# Mutating a minibinder against beta-lactamase

The binder covers a mostly helical surface of a bacterial beta-lactamase, where a nonpolar patch of proline, valine and phenylalanine is flanked by acidic side chains and a polar loop. The starting minibinder has 64 residues. All structures and binding outcomes here come from computation, not experiment.

Target sequence, possibly a single domain: MTIDFYNAGMNFYETGKHKEAYEHLIQDDTNPKCAFALGVMYNNGDGIDRDLKKSTHYYIMAAEAGIVPAQVSVGFAYTNAIGVPQDFDKAVRYLKPAADAGEESAKVTLAEIYAMGKAGGTKADASKLIREVLSSSNSKEAMDIYNKYELDRA

Starting binder: VSAFAYLRFQVRRLGRDDGLDDDDVDEIVAEARRDFSADELLRYFSSGARGDLSSIRQAIRRRR

A model of the two together, with the target as the first chain:
Amino acid sequence: MTIDFYNAGMNFYETGKHKEAYEHLIQDDTNPKCAFALGVMYNNGDGIDRDLKKSTHYYIMAAEAGIVPAQVSVGFAYTNAIGVPQDFDKAVRYLKPAADAGEESAKVTLAEIYAMGKAGGTKADASKLIREVLSSSNSKEAMDIYNKYELDRA
Amino acid sequence: VSAFAYLRFQVRRLGRDDGLDDDDVDEIVAEARRDFSADELLRYFSSGARGDLSSIRQAIRRRR
């Protein structure tokens, strides 16, 4: 039964019928997939008024259920005070499982938080994460952090 | 820096259905890096961005 609201909502969303998508997704908004889609829709204002507080609220629900893209978005939101007050401890809480799942952007964001000395992190913690990213990709963002915080010395 | 890492994440995620490879993602992010500061990009994500790929690419091109 829960698949029906999600699948119907996403079919409407993918065909540009955003108000209809919302009307279906909201019916099962504790379903993590619906929550993630609602987070996206509130972020964008797709068929509904844009609301970053509701967007981050729904992303948190999805992130708690293990939806990796939601974990990345929540981490970004807490790092930058998008819809929530800035909170580096909470950002790390949500970014860690995304980084463990292999999300490069989560590793880069975590590394920056740790390089700043936030959430109890160190430059050594940051260096480990950035070296993991650079061992498998040409991320300019990872290289920027590596240079900015002089992680070659950590 | 986190704003560009988040942009790369979003472009990669949204571009999978359009068949974008890592080189395509790199080009899109490089375009943004030429025309946006990190603060400007953060404001884009926090103030008015539509989250679909064509809208993101349009916003990047309009900043040129």

Spelled-out residues belong to the binder, and three-letter names to the target unless marked otherwise. Each step mutates the current lead, initially the starting binder, and only predicted gains carry forward.

## Step 1

The mutations are alanine 3 to phenylalanine, phenylalanine 9 to lysine, valine 29 to lysine and glycine 48 to glutamine. Phenylalanine 9, in the first helix, rests on Pro69, Val72, Glu103 and Ser105; the others only graze the target. The result is a large predicted loss, with no reliable pose. Placing a charge against the nonpolar patch is a plausible cause.

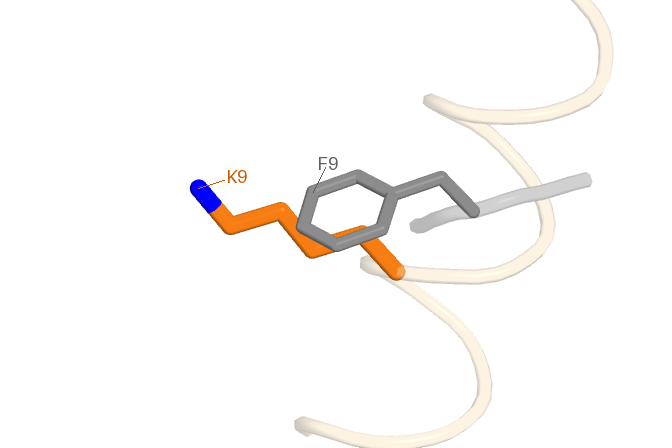
Phenylalanine 9 to lysine, overlaid with the old side chain gray and the new orange; target residues, blue elsewhere, are not drawn. Throughout, dashed lines are the polar contacts of just the one model drawn; some don't hold up in repeat predictions, and the text doesn't count them.

## Step 2

This step changes arginine 13 to glutamate, valine 29 to isoleucine and phenylalanine 45 to aspartate. Arginine 13 touches Pro69, valine 29 brushes Glu141, and phenylalanine 45, in the third helix, lies against Phe76. The set is predicted to be very damaging. Placement becomes uncertain, perhaps because aspartate cannot replace aromatic packing.

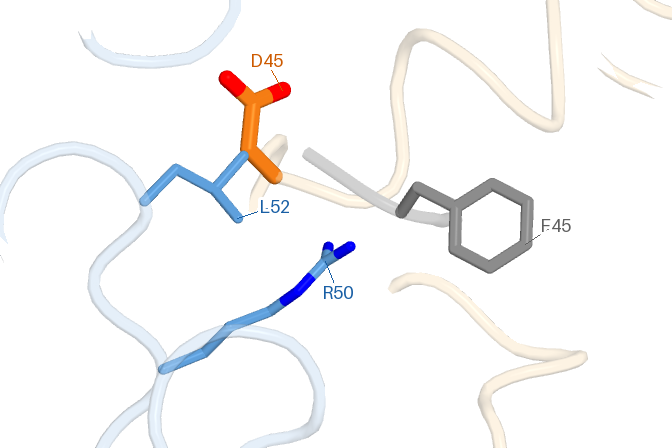
Phenylalanine 45 to aspartate, overlaid, with Arg50 and Leu52.

## Step 3

Three first-helix mutations come together: tyrosine 6 to leucine, phenylalanine 9 to lysine and arginine 13 to tryptophan. Tyrosine 6 contacts Val72 and Phe76 and hydrogen-bonds to Ser73; the other two meet Pro69. The variant comes out far behind in the prediction, without a dependable pose. Removing two rings from the nonpolar patch probably contributes.

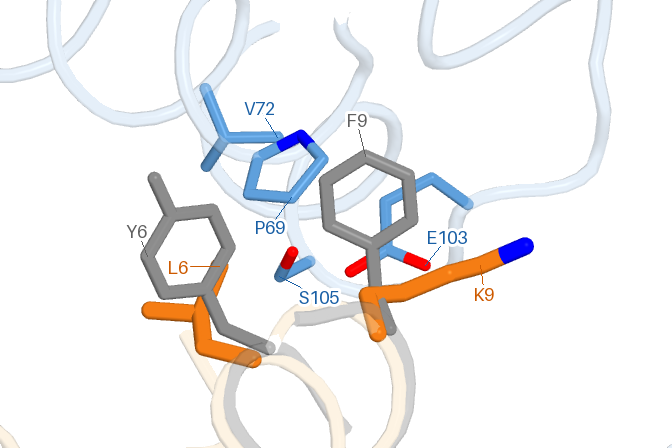
Phenylalanine 9 to lysine and tyrosine 6 to leucine, overlaid, with Pro69 and Val72.

## Step 4

The mutations are serine 2 to methionine, phenylalanine 9 to isoleucine, arginine 13 to leucine and aspartate 52 to methionine. Serine 2 makes a backbone hydrogen bond to Glu112, the middle pair touch Pro69, and aspartate 52 skims Asn44. A predicted loss follows. Methionine 2 reaches Phe76 and Thr79, and isoleucine 9 and leucine 13 reach Phe36. However, the binder shifts and tyrosine 6 loses Val72 and its Ser73 bond, which may outweigh the added packing.

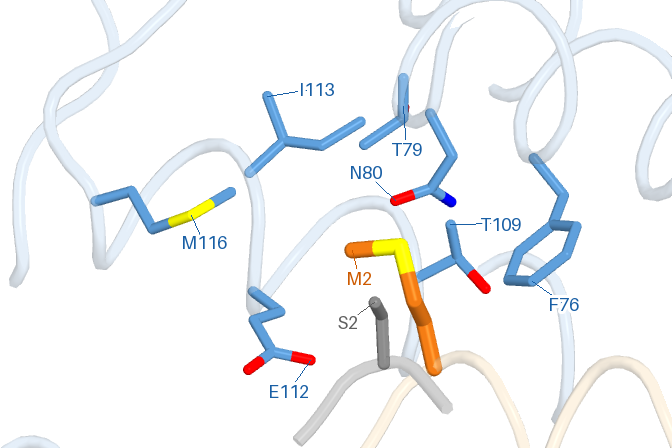
Serine 2 to methionine, with Phe76, Thr79, Thr109 and Glu112.

## Step 5

Next come valine 1 to methionine, serine 47 to glycine and glycine 48 to alanine. Valine 1 leans on Glu141 and Ile145, while serine 47 has a backbone bond to Arg50, which glycine 48 grazes. The predicted loss is large, and no pose is trustworthy. A flexible glycine might loosen the third helix's end.

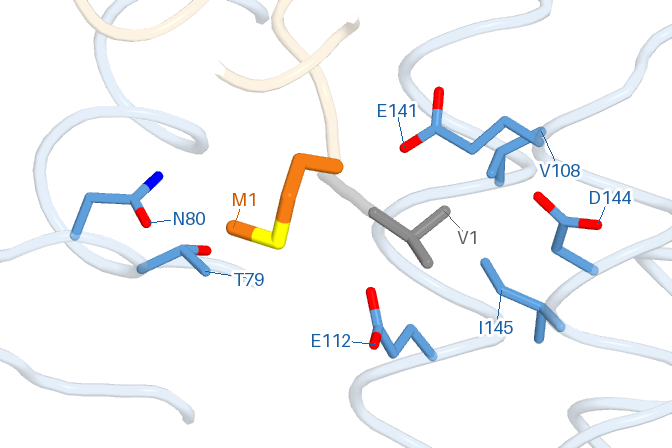
Valine 1 to methionine, with Glu112, Glu141 and Ile145.

## Step 6

This variant changes serine 2 to isoleucine, alanine 5 to methionine and arginine 8 to lysine. Serine 2 bonds to Glu112, alanine 5 fits against Ser105, Val108 and Glu141, and arginine 8 forms a salt bridge with Glu141. It falls far behind in the prediction and lacks a settled pose. Methionine may be too large for alanine's space.

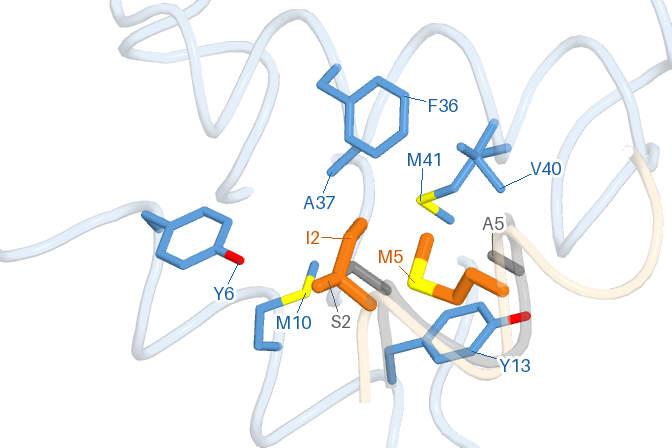
Alanine 5 to methionine and serine 2 to isoleucine, overlaid, with Met10, Phe36 and Val40.

## Step 7

The mutations are valine 1 to methionine, serine 2 to alanine and arginine 50 to asparagine. The N-terminal pair contact Glu141, Ile145 and Glu112, and the binder's loop arginine pairs with Asp46. The combination is predicted to be advantageous and becomes the current lead.

Methionine 1 nestles among Thr79, Phe88, Glu112, Ile113 and Met116, with a backbone bond to Asn80. Alanine 2 keeps the Glu112 bond and adds Thr109, while asparagine 50 has no lasting contact. A flexible, nonpolar chain filling this pocket likely drives the gain, though step 5 shows that it cannot guarantee one.

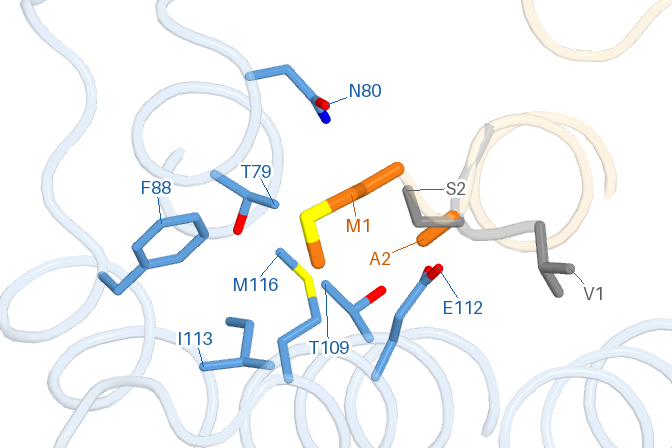
Valine 1 to methionine and serine 2 to alanine, overlaid, with Phe88, Thr109, Ile113 and Met116.

## Step 8

This step changes alanine 2 to asparagine, phenylalanine 4 to histidine, arginine 13 to isoleucine and arginine 57 to leucine. Their respective partners are Thr109 and Glu112; Glu141; Phe36 and Pro69; and Tyr13 and Asp46. The set is predicted to be damaging. Asparagine 2 turns toward Val108 and Ile145, histidine 4 keeps Glu141, isoleucine 13 keeps only Pro69, and leucine 57 disengages. Methionine 1 loses Phe88 and its Asn80 bond, suggesting a less well seated N-terminus.

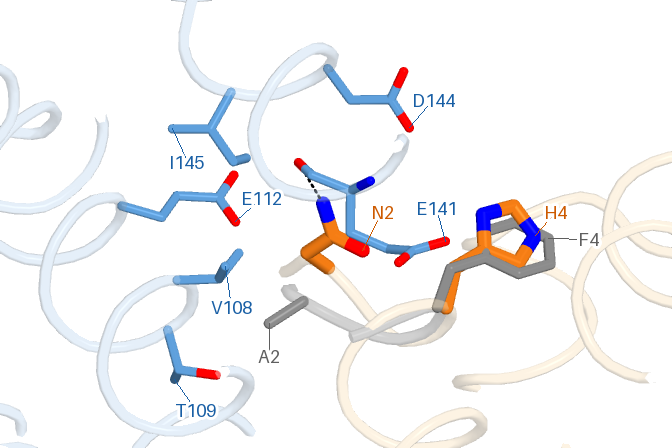
Alanine 2 to asparagine and phenylalanine 4 to histidine, with Val108, Glu141 and Ile145.

## Step 9

The mutations are alanine 5 to arginine, arginine 8 to lysine, leucine 42 to asparagine and arginine 57 to tyrosine. The first two adjoin Glu141, leucine 42 covers Phe76 and Asn80, and arginine 57 pairs with Asp46. The prediction is a heavy loss, with no credible pose. As in step 6, crowding at binder position 5 cannot be separated from losing arginine 8.

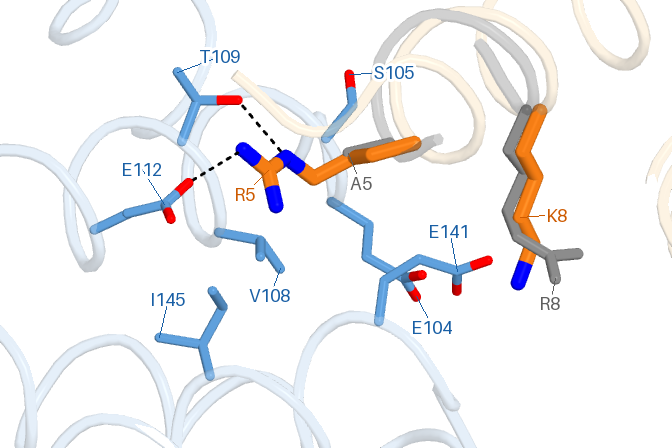
Alanine 5 to arginine and arginine 8 to lysine, with Ser105, Val108 and Glu141.

## Step 10

Next are phenylalanine 9 to leucine, tyrosine 44 to phenylalanine, serine 47 to glycine and glycine 51 to serine. Phenylalanine 9 covers Pro69 and Val72; tyrosine 44 and serine 47 make backbone bonds to Arg50, which glycine 51 brushes. The variant comes out far behind in the prediction, its placement unresolved. The missing ring or altered backbone flexibility could be responsible.

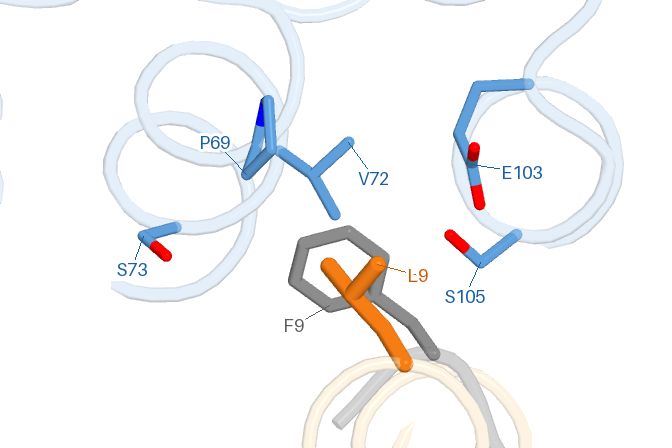
Phenylalanine 9 to leucine, with Pro69, Val72 and Glu103.

## Step 11

This variant changes aspartate 17 to arginine, alanine 38 to aspartate, serine 46 to glutamate and alanine 49 to proline. The first two have no stable contacts, serine 46 touches Ile82, and alanine 49 grazes Arg50. A predicted gain carries all four forward.

Arginine 17 forms a salt bridge with Glu14, glutamate 46 adds a backbone bond to Arg50, and aspartate 38 stays unengaged. Asparagine 50 now bonds to Asn43 and Asn44, and glycine 51 to Asn44. Proline may stiffen the loop in a shape that suits these bonds.

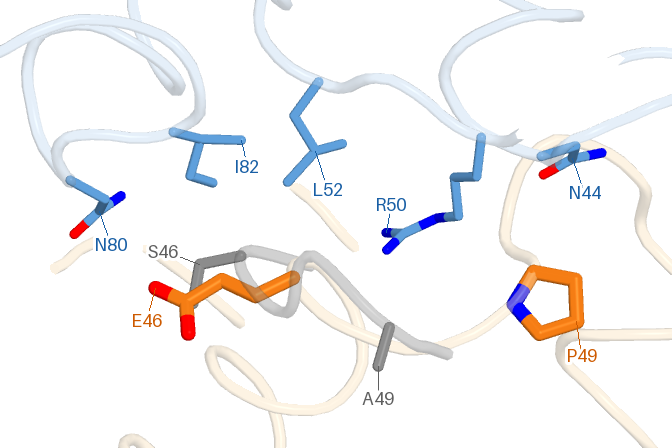
Serine 46 to glutamate and alanine 49 to proline, with Asn44, Arg50 and Ile82.

## Step 12

The mutations are alanine 3 to valine, aspartate 18 to glutamate and aspartate 35 to valine. Alanine 3 just reaches Phe76, and neither aspartate has a regular target partner. The variant comes out ahead in the prediction and becomes the current lead. Valine 3 presses against Phe76, the other two remain unengaged, and glutamate 46 loses Ile82. Fuller nonpolar coverage of the ring is the likeliest explanation.

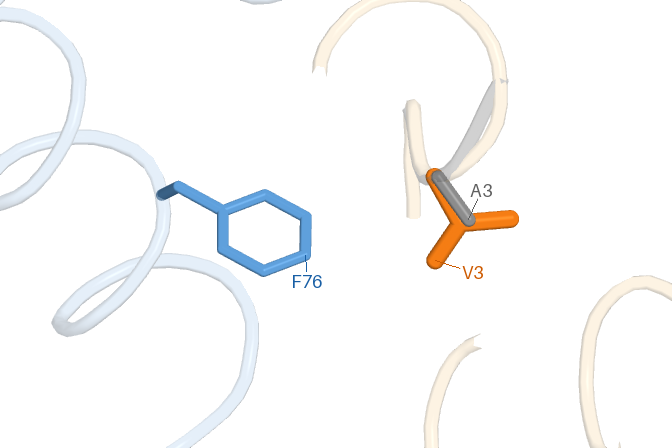
Alanine 3 to valine, with Phe76.

## Step 13

This step changes methionine 1 to tyrosine, valine 3 to methionine, leucine 42 to tryptophan and asparagine 50 to tyrosine. They contact the Phe88 pocket, Phe76, Asn80 and the Asn43–Asn44 pair, respectively. The set is predicted to be severely damaging. Methionine 3 and tryptophan 42 keep those partners, but tyrosine 1 retains only Thr79 and Met116, and tyrosine 50 touches Asn43 without hydrogen bonding. The rigid rings seem to suit neither pocket nor polar loop.

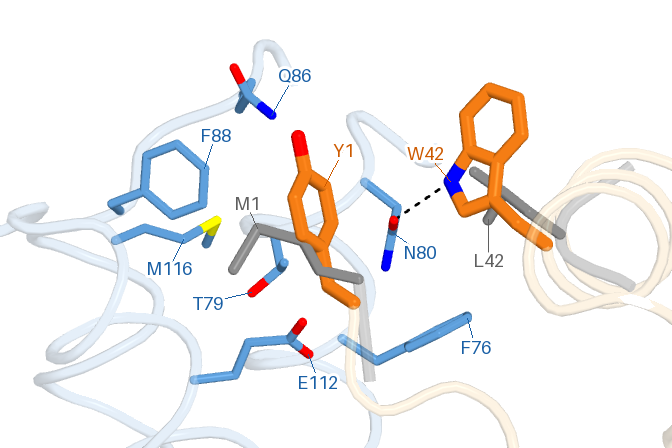
Methionine 1 to tyrosine and leucine 42 to tryptophan, with Thr79, Asn80 and Met116.

## Step 14

Next come methionine 1 to phenylalanine, tyrosine 6 to valine and aspartate 52 to asparagine. The originals fill the pocket, cover Val72 and Phe76, and bond to Asn44, respectively. A large predicted loss results, without a reliable pose. Valine probably cannot replace tyrosine's reach or its hydrogen bond to Ser73.

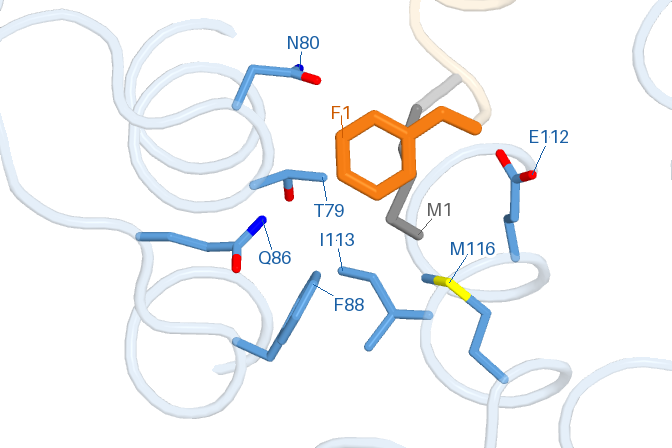
Methionine 1 to phenylalanine, with Phe88, Ile113 and Met116.

## Step 15

The mutations are phenylalanine 4 to leucine, arginine 8 to alanine and serine 47 to valine. The first two flank Glu141, and serine 47 now only skims Arg50. The design trails far behind in the prediction and cannot be placed with confidence. Losing the salt bridge to Glu141 may contribute.

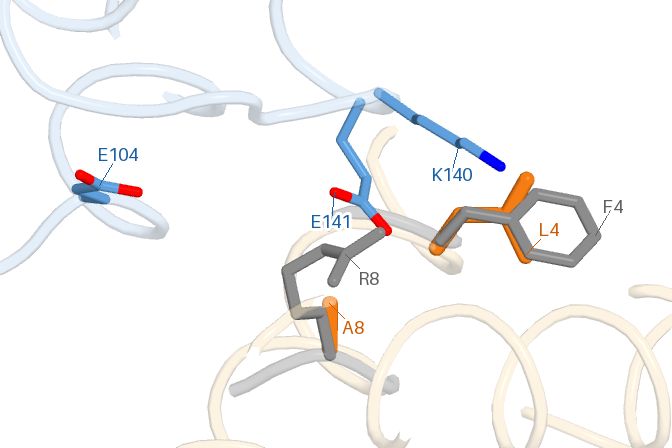
Arginine 8 to alanine and phenylalanine 4 to leucine, with Glu104, Lys140 and Glu141.

## Step 16

This variant changes tyrosine 6 to serine, glutamate 46 to glutamine and serine 47 to glutamate. Tyrosine 6 sits on the nonpolar patch and the others beside Arg50. The predicted loss is steep and the pose uncertain. A small serine would likely leave Val72 and Phe76 less covered.

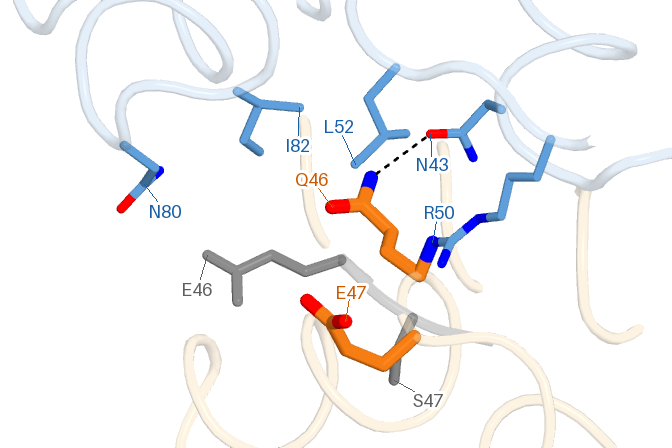
Glutamate 46 to glutamine and serine 47 to glutamate, with Asn43, Arg50 and Ile82.

## Step 17

The mutations are methionine 1 to asparagine, phenylalanine 9 to serine, arginine 33 to lysine and glycine 48 to glutamate. The first two occupy the pocket and patch, arginine 33 bridges from the second helix to Glu141 and Asp144, and glycine 48 bonds to Arg50. Together they are predicted to be highly damaging, leaving no convincing pose. Making two nonpolar anchors polar is a plausible cause.

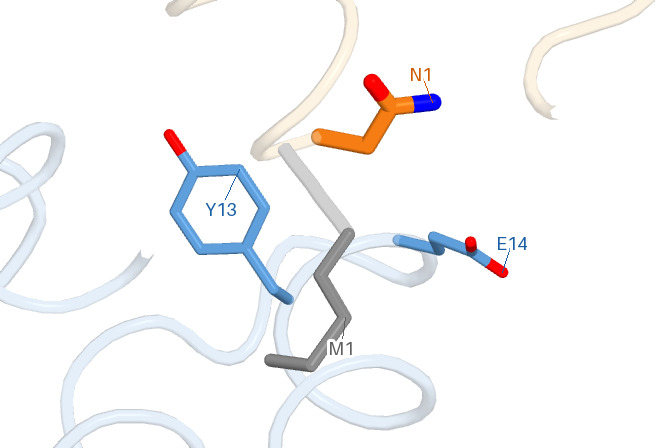
Methionine 1 to asparagine, overlaid, with Tyr13 and Glu14.

## Step 18

This step changes methionine 1 to glycine, leucine 42 to tyrosine and aspartate 52 to alanine. They contact the pocket, Asn80 and Asn44, respectively. The variant comes out far behind in the prediction. The binder moves: glycine 1 bonds to Glu14, tyrosine 42 meets Pro69, and alanine 52 disengages. Emptying the pocket may permit the shift.

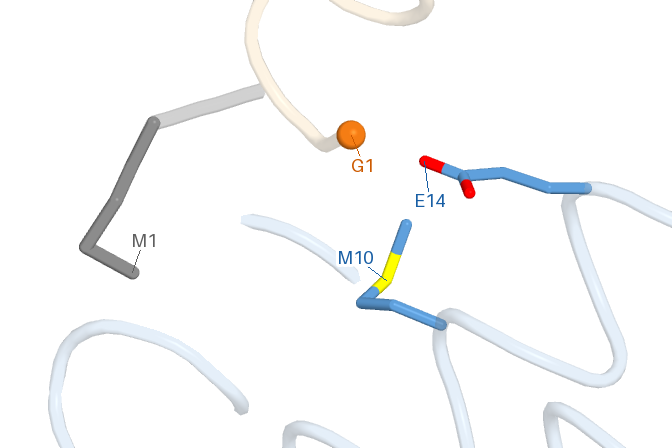
Methionine 1 to glycine, with Met10 and Glu14.

## What this target wants

The best design comes from step 12, combines the mutations of steps 7, 11 and 12, and is far ahead of the start in the prediction.

Final binder: MAVFAYLRFQVRRLGRREGLDDDDVDEIVAEARRVFSDDELLRYFESGPNGDLSSIRQAIRRRR

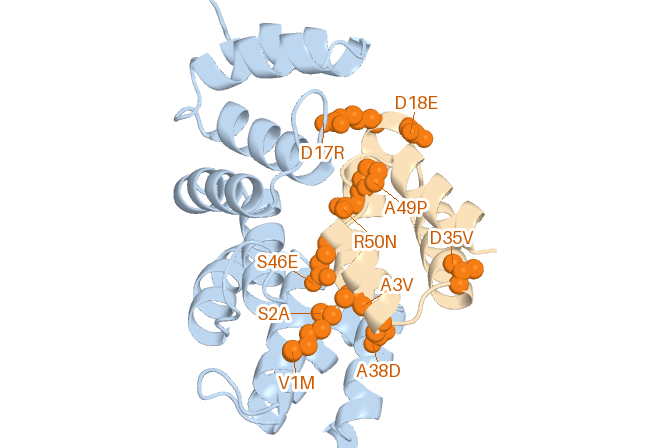
The final complex, with the target pale blue, the binder pale orange and side chains that differ from the start as orange spheres.

Mutations always come in groups here, so individual preferences are inferences. The predictions favor binder Met1 in the pocket lined by Phe88, Ile113 and Met116, followed by small nonpolar residues: binder Ala2 against Thr109, Val3 against Phe76 and Ala5 against Val108. Aromatic binder residues Tyr6, Phe9 and Phe45 cover the target's Pro69, Val72 and Phe76 patch.

Around this core, the predictions favor binder Arg8 and Arg33 facing the acidic region at target Glu141 and Asp144. They also favor a binder loop containing Pro49 and Asn50 that hydrogen-bonds to target Asn43, Asn44 and Arg50.

They disfavor sets that put aromatic, polar or tiny residues at binder position 1, enlarge position 5, remove the rings at 6, 9 or 45, or replace arginine 8 or serine 47.